Reading a nanobody interface on a Slackia exigua response regulator

A proline near the start of a helix was the landmark of this site, offering a small nonpolar surface with an arginine next door and a glutamate about a turn along. The target was a response regulator transcription factor from Slackia exigua, possibly just one domain of it, and the binder was a nanobody. Every structure and outcome here reflects how a prediction model saw the interface, and none came from the lab.

Target sequence: MGEGRTLEARYNELAGEFKLTPREVEVMMYLYRGRTKAYIAETLFLTENTVRGHAKHLYAELDVHSRRDLLDLIDAVDTDSQRTDARSLRSEG

Starting nanobody: EVQLVESGGGVVQPGGSLRLSCVASRITLKYSTVAWYRQTPGNQRDWLATILTEGLGLYADSVKGRFTVSRDNAKNTVYLQMNSLRPEDTALYYCRDDDTGYWGQGTLVTVSS

Predicted structure:
């Protein structure tokens, strides 16, 4: 098993693979760190409703249905087979 | 009035480096994502890189590993460091503030063999 990528490299990979917008990537980064949508809105100078919209689109683009699924997807980027099959892996598991 | 001003373009040999700057006035870039694009004659503007508010850069595959985006919020400035330049990097380079939609006027980069 190889060394994992930095967290920044994982965000870059997902952003490119799934064509995430910059705001969706930012929301993903904060959700990964356990921040609430209210915290994200205040920090980025956005409304909570805007943040919820970004989170909804983020989840749809990544085909994930919970924060736990999102975190698992991000953690799995370190392997090519898991990254390539993230939807399949989650569906099967 | 709101302005974004790019600078740092010029003529450079293949393999060379340039650093572009994008300075904003009348708006703060601190809370914005800021993107770099380039354009060749007769073509659409191509996205290259975006700097997030927390400083993470996102990159198009064509420039990954060669270009680095960064920000200095105290100077209200975003940078694009371009290394290992190739003739196909010749273009007019623009910054854009994603939140307001304002574009700069562009700075010309020429990479000549």
């Amino acid at each position: 098993m190889g060394e994992g990528r930095t967290l920044e490299a994982r965000y870059n990979e997902l952003a490119g693979e799934f064509k995430l917008t910059p705001r969706e990537v930012e929301v993903m980064m904060y959700l990964y760190r356990g921040r609430t949508k209210a915290y994200i809105a205040e920090t980025l100078f956005l409304t909570e409703n805007t943040v919820r919209g970004h989170a909804k689109h983020l989840y749809a683009e990544l085909d994930v249905h919970s924060r736990r699924d999102l975190l698992d997807l991000i953690d799995a980027v370190d392997t090519d087979s898991q990254r390539t099959d993230a939807r399949s892996l989650r569906s099967e598991g | 009035e709101v302005q974004l001003v790019e600078s740092g373009g010029g003529v450079v040999q293949p393999g060379g480096s340039l650093r572009l700057s994008c300075v904003a006035s009348r708006i703060t870039l601190k809370y914005s994502t800021v993107a770099w694009y380039r354009q060749t004659p007769g073509n659409q503007r191509d996205w290259l890189a975006t700097i997030l508010t927390e400083g993470l850069g996102l990159y198009a595959d064509s420039v990954k590993g060669r270009f680095t985006v960064s920000r200095d919020n105290a100077k209200n400035t975003v940078y694009l460091q371009m290394n290992s330049l190739r003739p196909e990097d010749t273009a007019l380079y623009y910054c854009r503030d994603d939140d307001t939609g304002y574009w700069g006027q562009g700075t010309l980069v020429t990479v000549s063999s």

Residues are numbered straight along each chain, with no antibody numbering scheme. In the starting design, the binder's Thr33, Thr50 and Leu52 gathered around that proline, target Pro22. CDR2 supplied most of the interface, running from target Glu26, Tyr30 and Arg33 across to Glu8, Tyr11 and Asn12, while CDR1 and CDR3 both reached target Arg23. A script chose the edits, and each design was compared with its parent, the best design up to that point.

Leu56→Met made predicted binding stronger. This CDR2 leucine had rested against target Glu8, Tyr11 and Met29, and methionine kept the same neighbors, so no new partner explained the gain. Its unbranched, flexible side chain may simply have settled better among them. This design became the parent.

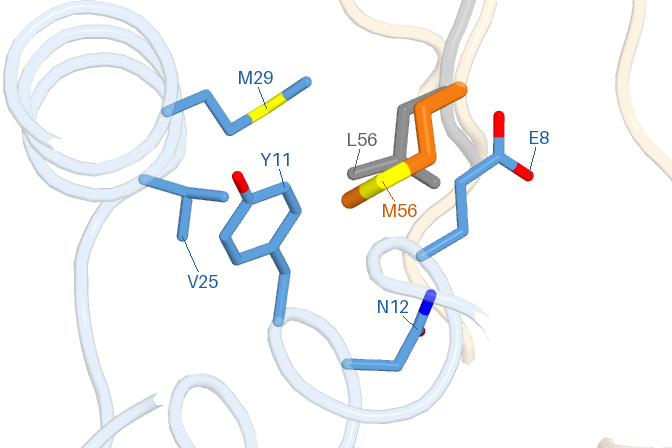
Leu56→Met near target Glu8, Tyr11 and Met29, with the old side chain in gray, the new one in orange and target residues in blue. These views use one predicted model apiece and draw its polar contacts as dashes; the text follows the consensus of the predictions, so the two can differ.

With Thr53→Ile, binding to the target dropped sharply, per the model. In the parent, this CDR2 threonine lay against target Glu26 and hydrogen bonded to it through both backbone and side chain. The variant could not be placed reliably on the target. Isoleucine retains threonine's branching but is larger and has no hydroxyl, so it probably left the carboxylate short of a partner.

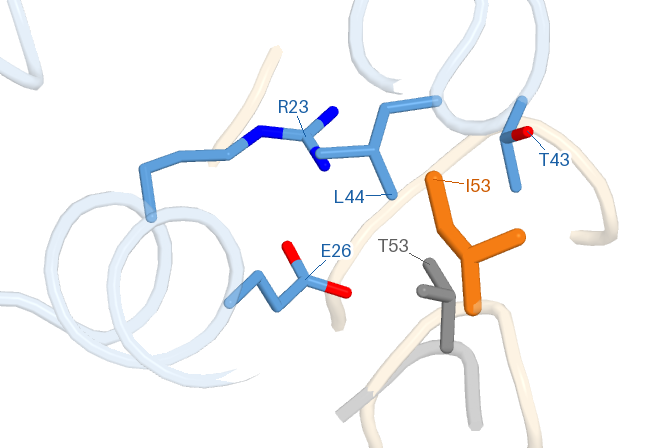
Thr53→Ile with target Arg23, Glu26, Thr43 and Leu44.

The model's verdict on Thr33→Val was impaired binding. Threonine at this CDR1 position sat against target Pro22, and valine touched both Pro22 and Arg23. Elsewhere, the backbone hydrogen bond from binder Gly57 to target Asn12 disappeared. Since valine is nearly the same shape as threonine, the hydroxyl may have mattered to how the binder was seated.

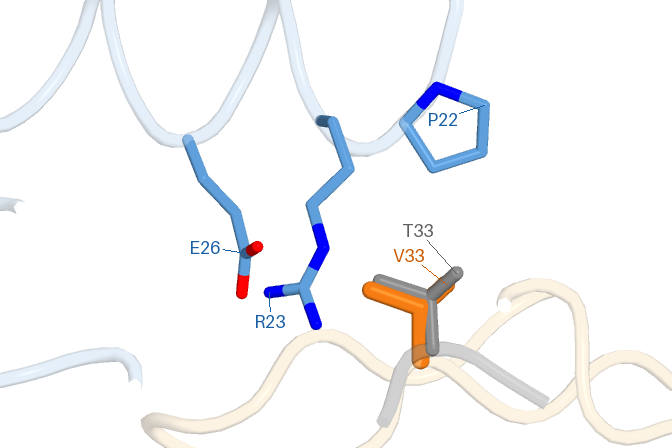
Thr33→Val with target Pro22, Arg23 and Glu26.

Against the parent, the Asp98→Tyr design had a far looser predicted hold. This CDR3 aspartate had only grazed target Pro22, whereas tyrosine pressed against Pro22 and Arg23. Binder Glu54 gained a salt bridge to target Arg33, one seen in the starting design but missing in the parent, while Gly57 lost its bond to target Asn12. The bulky ring may have bought local contact by nudging the rest of the binder out of place.

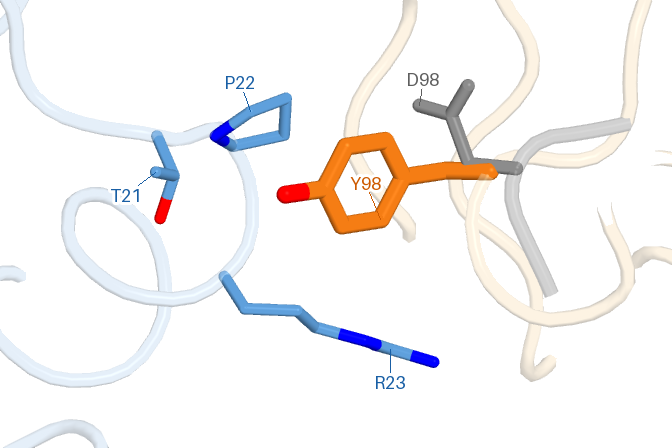
Asp98→Tyr with target Thr21, Pro22 and Arg23.

When Leu58→Ser was modeled, the complex was strongly destabilized. The CDR2 leucine had bridged target Asn12 and Val25, which lie on different helices, and the serine variant had no dependable binding mode. A small polar side chain presumably could not cover the nonpolar surface that leucine had buried.

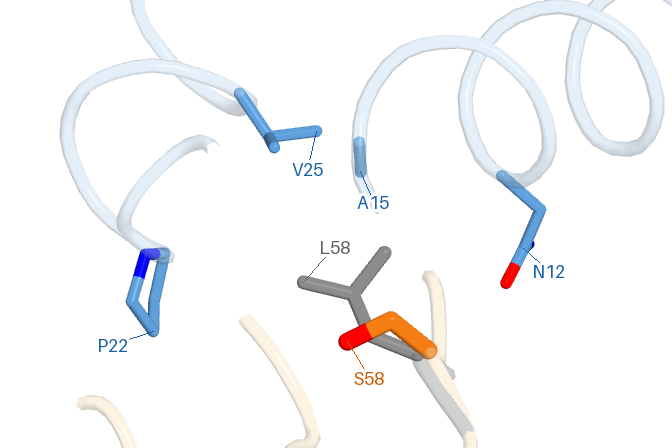
Leu58→Ser laid onto the parent's pose, with target Asn12, Ala15, Pro22 and Val25.

Thr53→Arg made predicted binding much weaker. Pairing an arginine with target Glu26 sounds attractive, but the model found no convincing arrangement to replace threonine's hydrogen bonds and close packing. The binder's backbone already touched that glutamate, so a long side chain probably had too little room to turn its charge toward it.

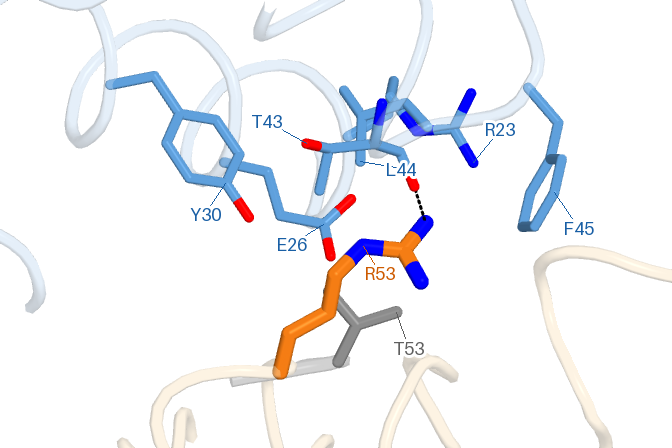
Thr53→Arg with target Arg23, Glu26, Tyr30 and Leu44.

After Thr33→Asn, modeled binding fell. Asparagine kept the contact with target Pro22 and added a hydrogen bond to target Glu26, while binder Glu54 picked up contact with target Met29. Those additions did not explain the decline. Taken with the valine result, it suggested that this position needed both threonine's compact branched shape and its polarity, since each replacement offered just one.

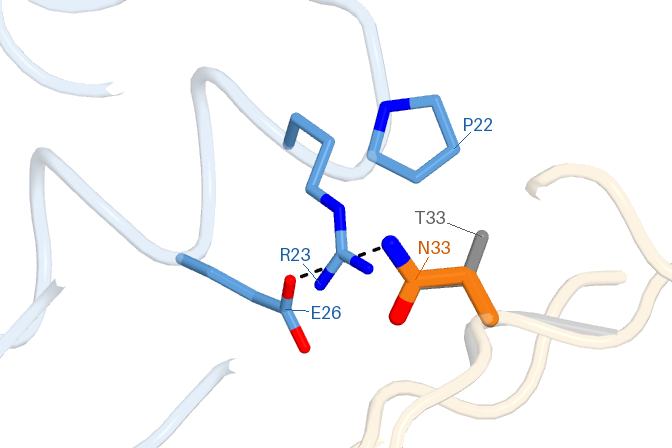
Thr33→Asn with target Pro22, Arg23 and Glu26.

For Leu58→Phe, the model reported severely impaired binding. Leucine's fit against target Asn12 and Val25 gave way to an uncertain placement of the whole binder. Phenylalanine is amply hydrophobic, but its rigid ring may have been too large for the spot. With serine also faring badly, the likely requirement was a nonpolar side chain of about leucine's size.

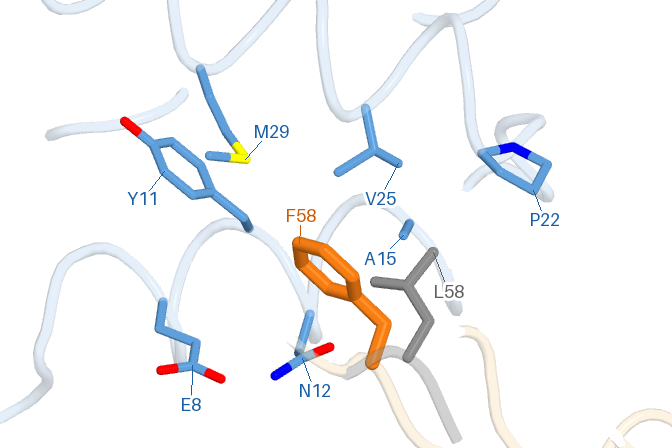
Leu58→Phe with target Tyr11, Asn12, Ala15, Pro22 and Val25.

The Asp99→Glu design held the target more firmly than its parent in the prediction. Both acids formed a salt bridge from CDR3 to target Arg23, and in the variant binder Glu54 also regained its bridge to target Arg33. The extra methylene may have let the carboxylate reach Arg23 with less strain. The Glu54 bridge could have helped, though it had also appeared with Asp98→Tyr. This design, carrying Met56 and Glu99, became the parent.

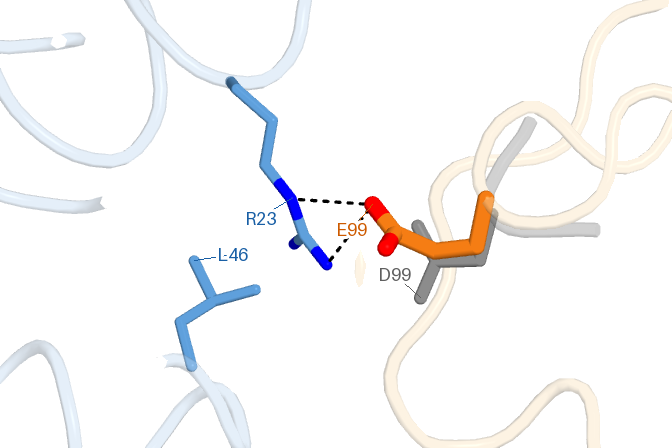
Asp99→Glu with target Arg23 and Leu46.

Modeling Asp98→Glu left the complex greatly destabilized. The aspartate had made only glancing contact with target Pro22, yet lengthening it left the model unsure where the binder belonged. So light a contact could not account for that. Tyrosine and glutamate are both larger than aspartate, so space may have been tight, or Asp98 may have helped shape CDR3.

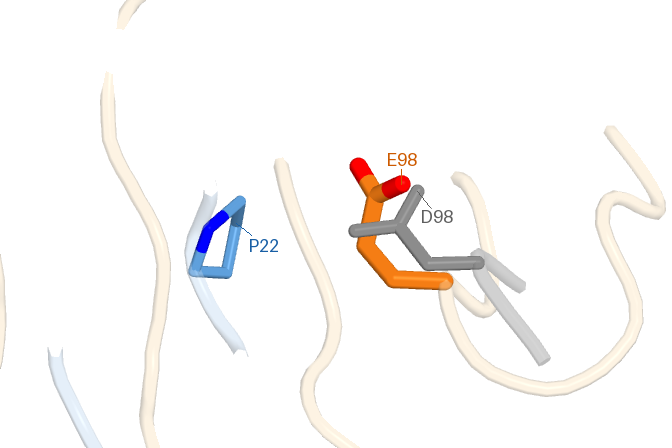
Asp98→Glu with target Pro22.

Glu99→Leu weakened predicted binding. The salt bridge from this position to target Arg23 was lost, and leucine merely brushed Arg23 and Leu46. Binder Asp98 took up a salt bridge with that arginine and Thr33 came into contact with it, but these evidently did not compensate. An acid at position 99 seemed the better partner for the positive charge.

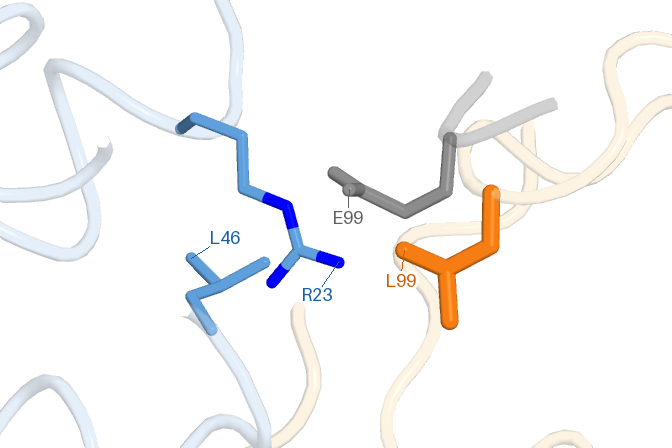
Glu99→Leu with target Arg23 and Leu46.

With Thr53→Lys, binding dropped steeply according to the model. In the current parent, threonine hydrogen bonded to target Glu26 and nestled against both Glu26 and Leu44, whereas the lysine variant settled into no trustworthy pose. Isoleucine, arginine and lysine all add bulk and remove the hydroxyl, so a snug site needing a short hydrogen bond donor would explain them all.

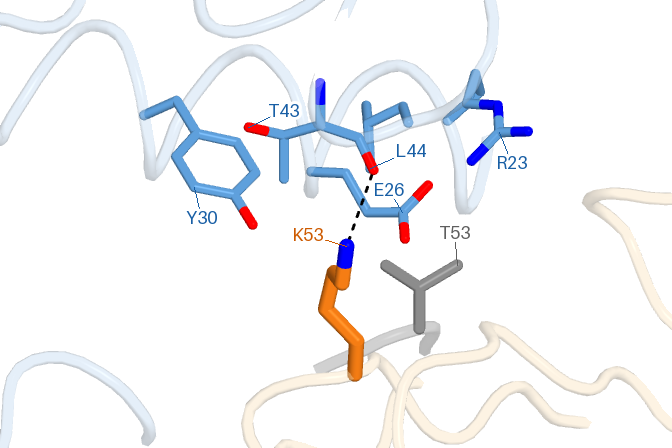
Thr53→Lys with target Arg23, Glu26, Tyr30 and Leu44.

The prediction for Thr33→Ile was heavily impaired binding. Where threonine met only target Pro22, isoleucine reached Arg23 and Glu26 too, and binder Glu54 lost its salt bridge to target Arg33. Like valine it lacked the hydroxyl, and it probably also wedged extra nonpolar bulk against charged residues.

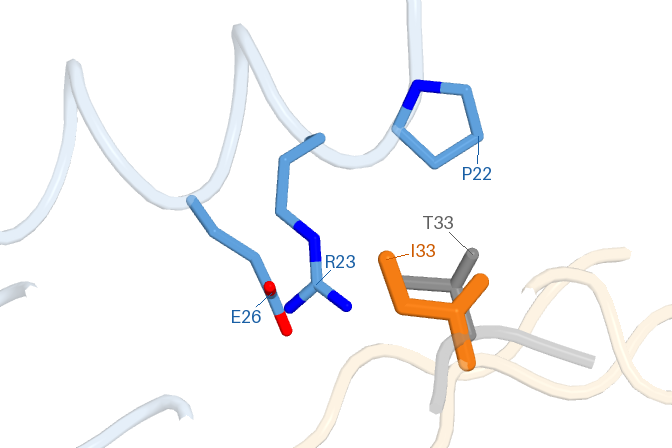
Thr33→Ile with target Pro22, Arg23 and Glu26.

Compared with the parent, Gly57→Asp gave a much looser computed grip. The glycine's backbone had hydrogen bonded to target Asn12, and the variant yielded no credible complex. Glycine permits backbone angles that other residues resist, which CDR2 may have needed here. A new negative charge near target Glu8 could also have been repelled, and this edit could not separate those explanations.

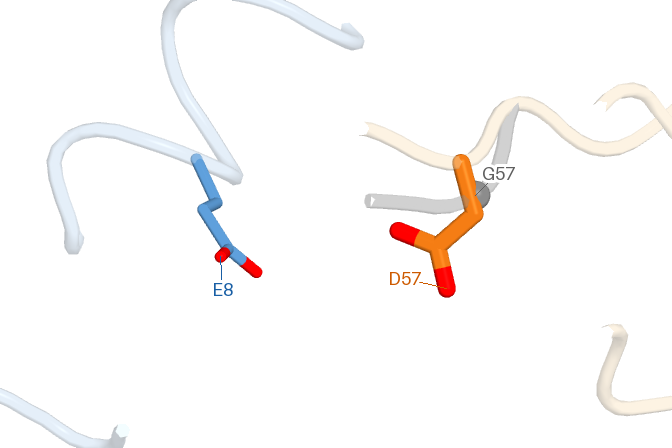
Gly57→Asp laid onto the parent's pose, with target Glu8.

When Tyr31→Gly was modeled, the complex was destabilized. The backbone hydrogen bond from this CDR1 position to target Arg23 survived, but the ring's contacts with target Leu44 and Phe45 vanished. That pointed to the side chain's cover of this hydrophobic patch as useful in itself, although glycine may also have loosened the loop.

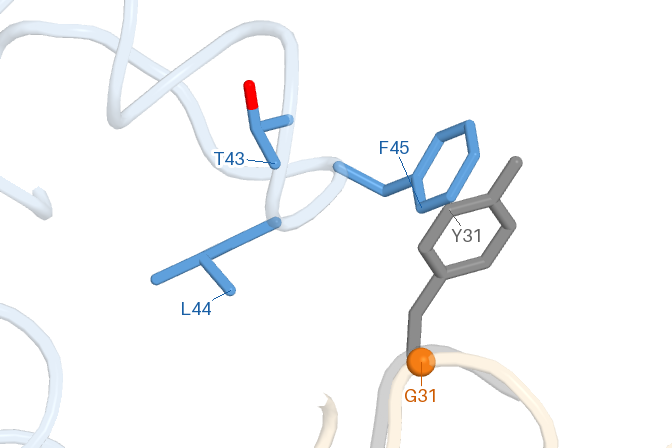
Tyr31→Gly with target Thr43, Leu44 and Phe45.

Ser32→Arg made predicted binding weaker. Serine and arginine at this CDR1 position each only skimmed target Arg23, so the contacts offered little explanation. Bringing another positive charge close to that arginine was one plausible cost. The parent stayed as it was.

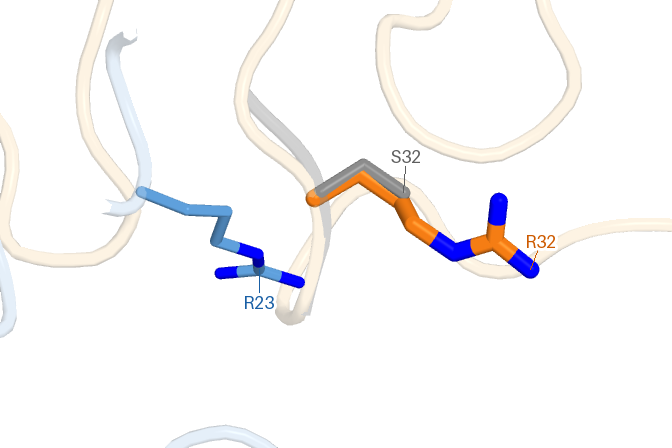
Ser32→Arg with target Arg23.

The best design overall carried Leu56→Met and Asp99→Glu. Its predicted binding was far better than that of the starting nanobody, though the model was only moderately confident in the interface.

Final nanobody: EVQLVESGGGVVQPGGSLRLSCVASRITLKYSTVAWYRQTPGNQRDWLATILTEGMGLYADSVKGRFTVSRDNAKNTVYLQMNSLRPEDTALYYCRDDETGYWGQGTLVTVSS

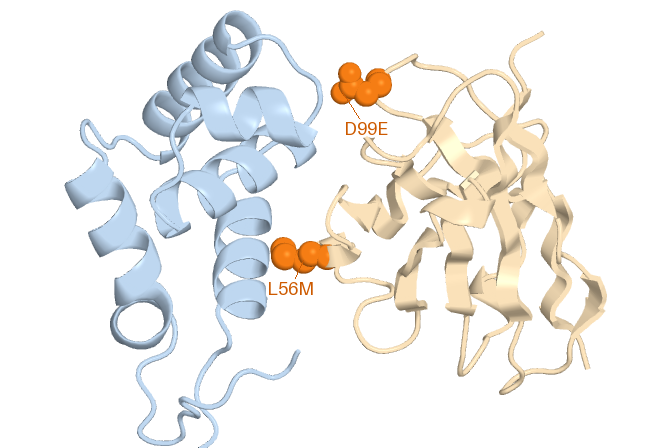
The whole final complex, with the target in pale blue, the binder in pale orange and the changed side chains, Met56 and Glu99, as orange spheres.

For this target, the predictions favored a closely fitted CDR2. That meant a small hydroxyl side chain at binder position 53 for target Glu26, glycine at 57 with its backbone bonded to target Asn12, and a medium aliphatic residue at 58 against target Asn12 and Val25. At 56, flexible methionine was preferred to leucine beside target Tyr11 and Met29. Binder Thr50, Leu52 and Glu54 also contributed contacts but were never edited, so their preferences remained unknown.

Outside CDR2, the predictions favored threonine at binder position 33 against target Pro22, an aromatic ring at 31 over target Leu44 and Phe45, and an acid at 99 for target Arg23, with glutamate ahead of aspartate. They argued against extra bulk at binder positions 33, 53, 57, 58 and 98, against stripping down the side chains at 31 and 58, and against positive charge at 32 or 53. Touching more of the target was a poor guide here, and the modeled gains came from conservative edits that kept their existing partners.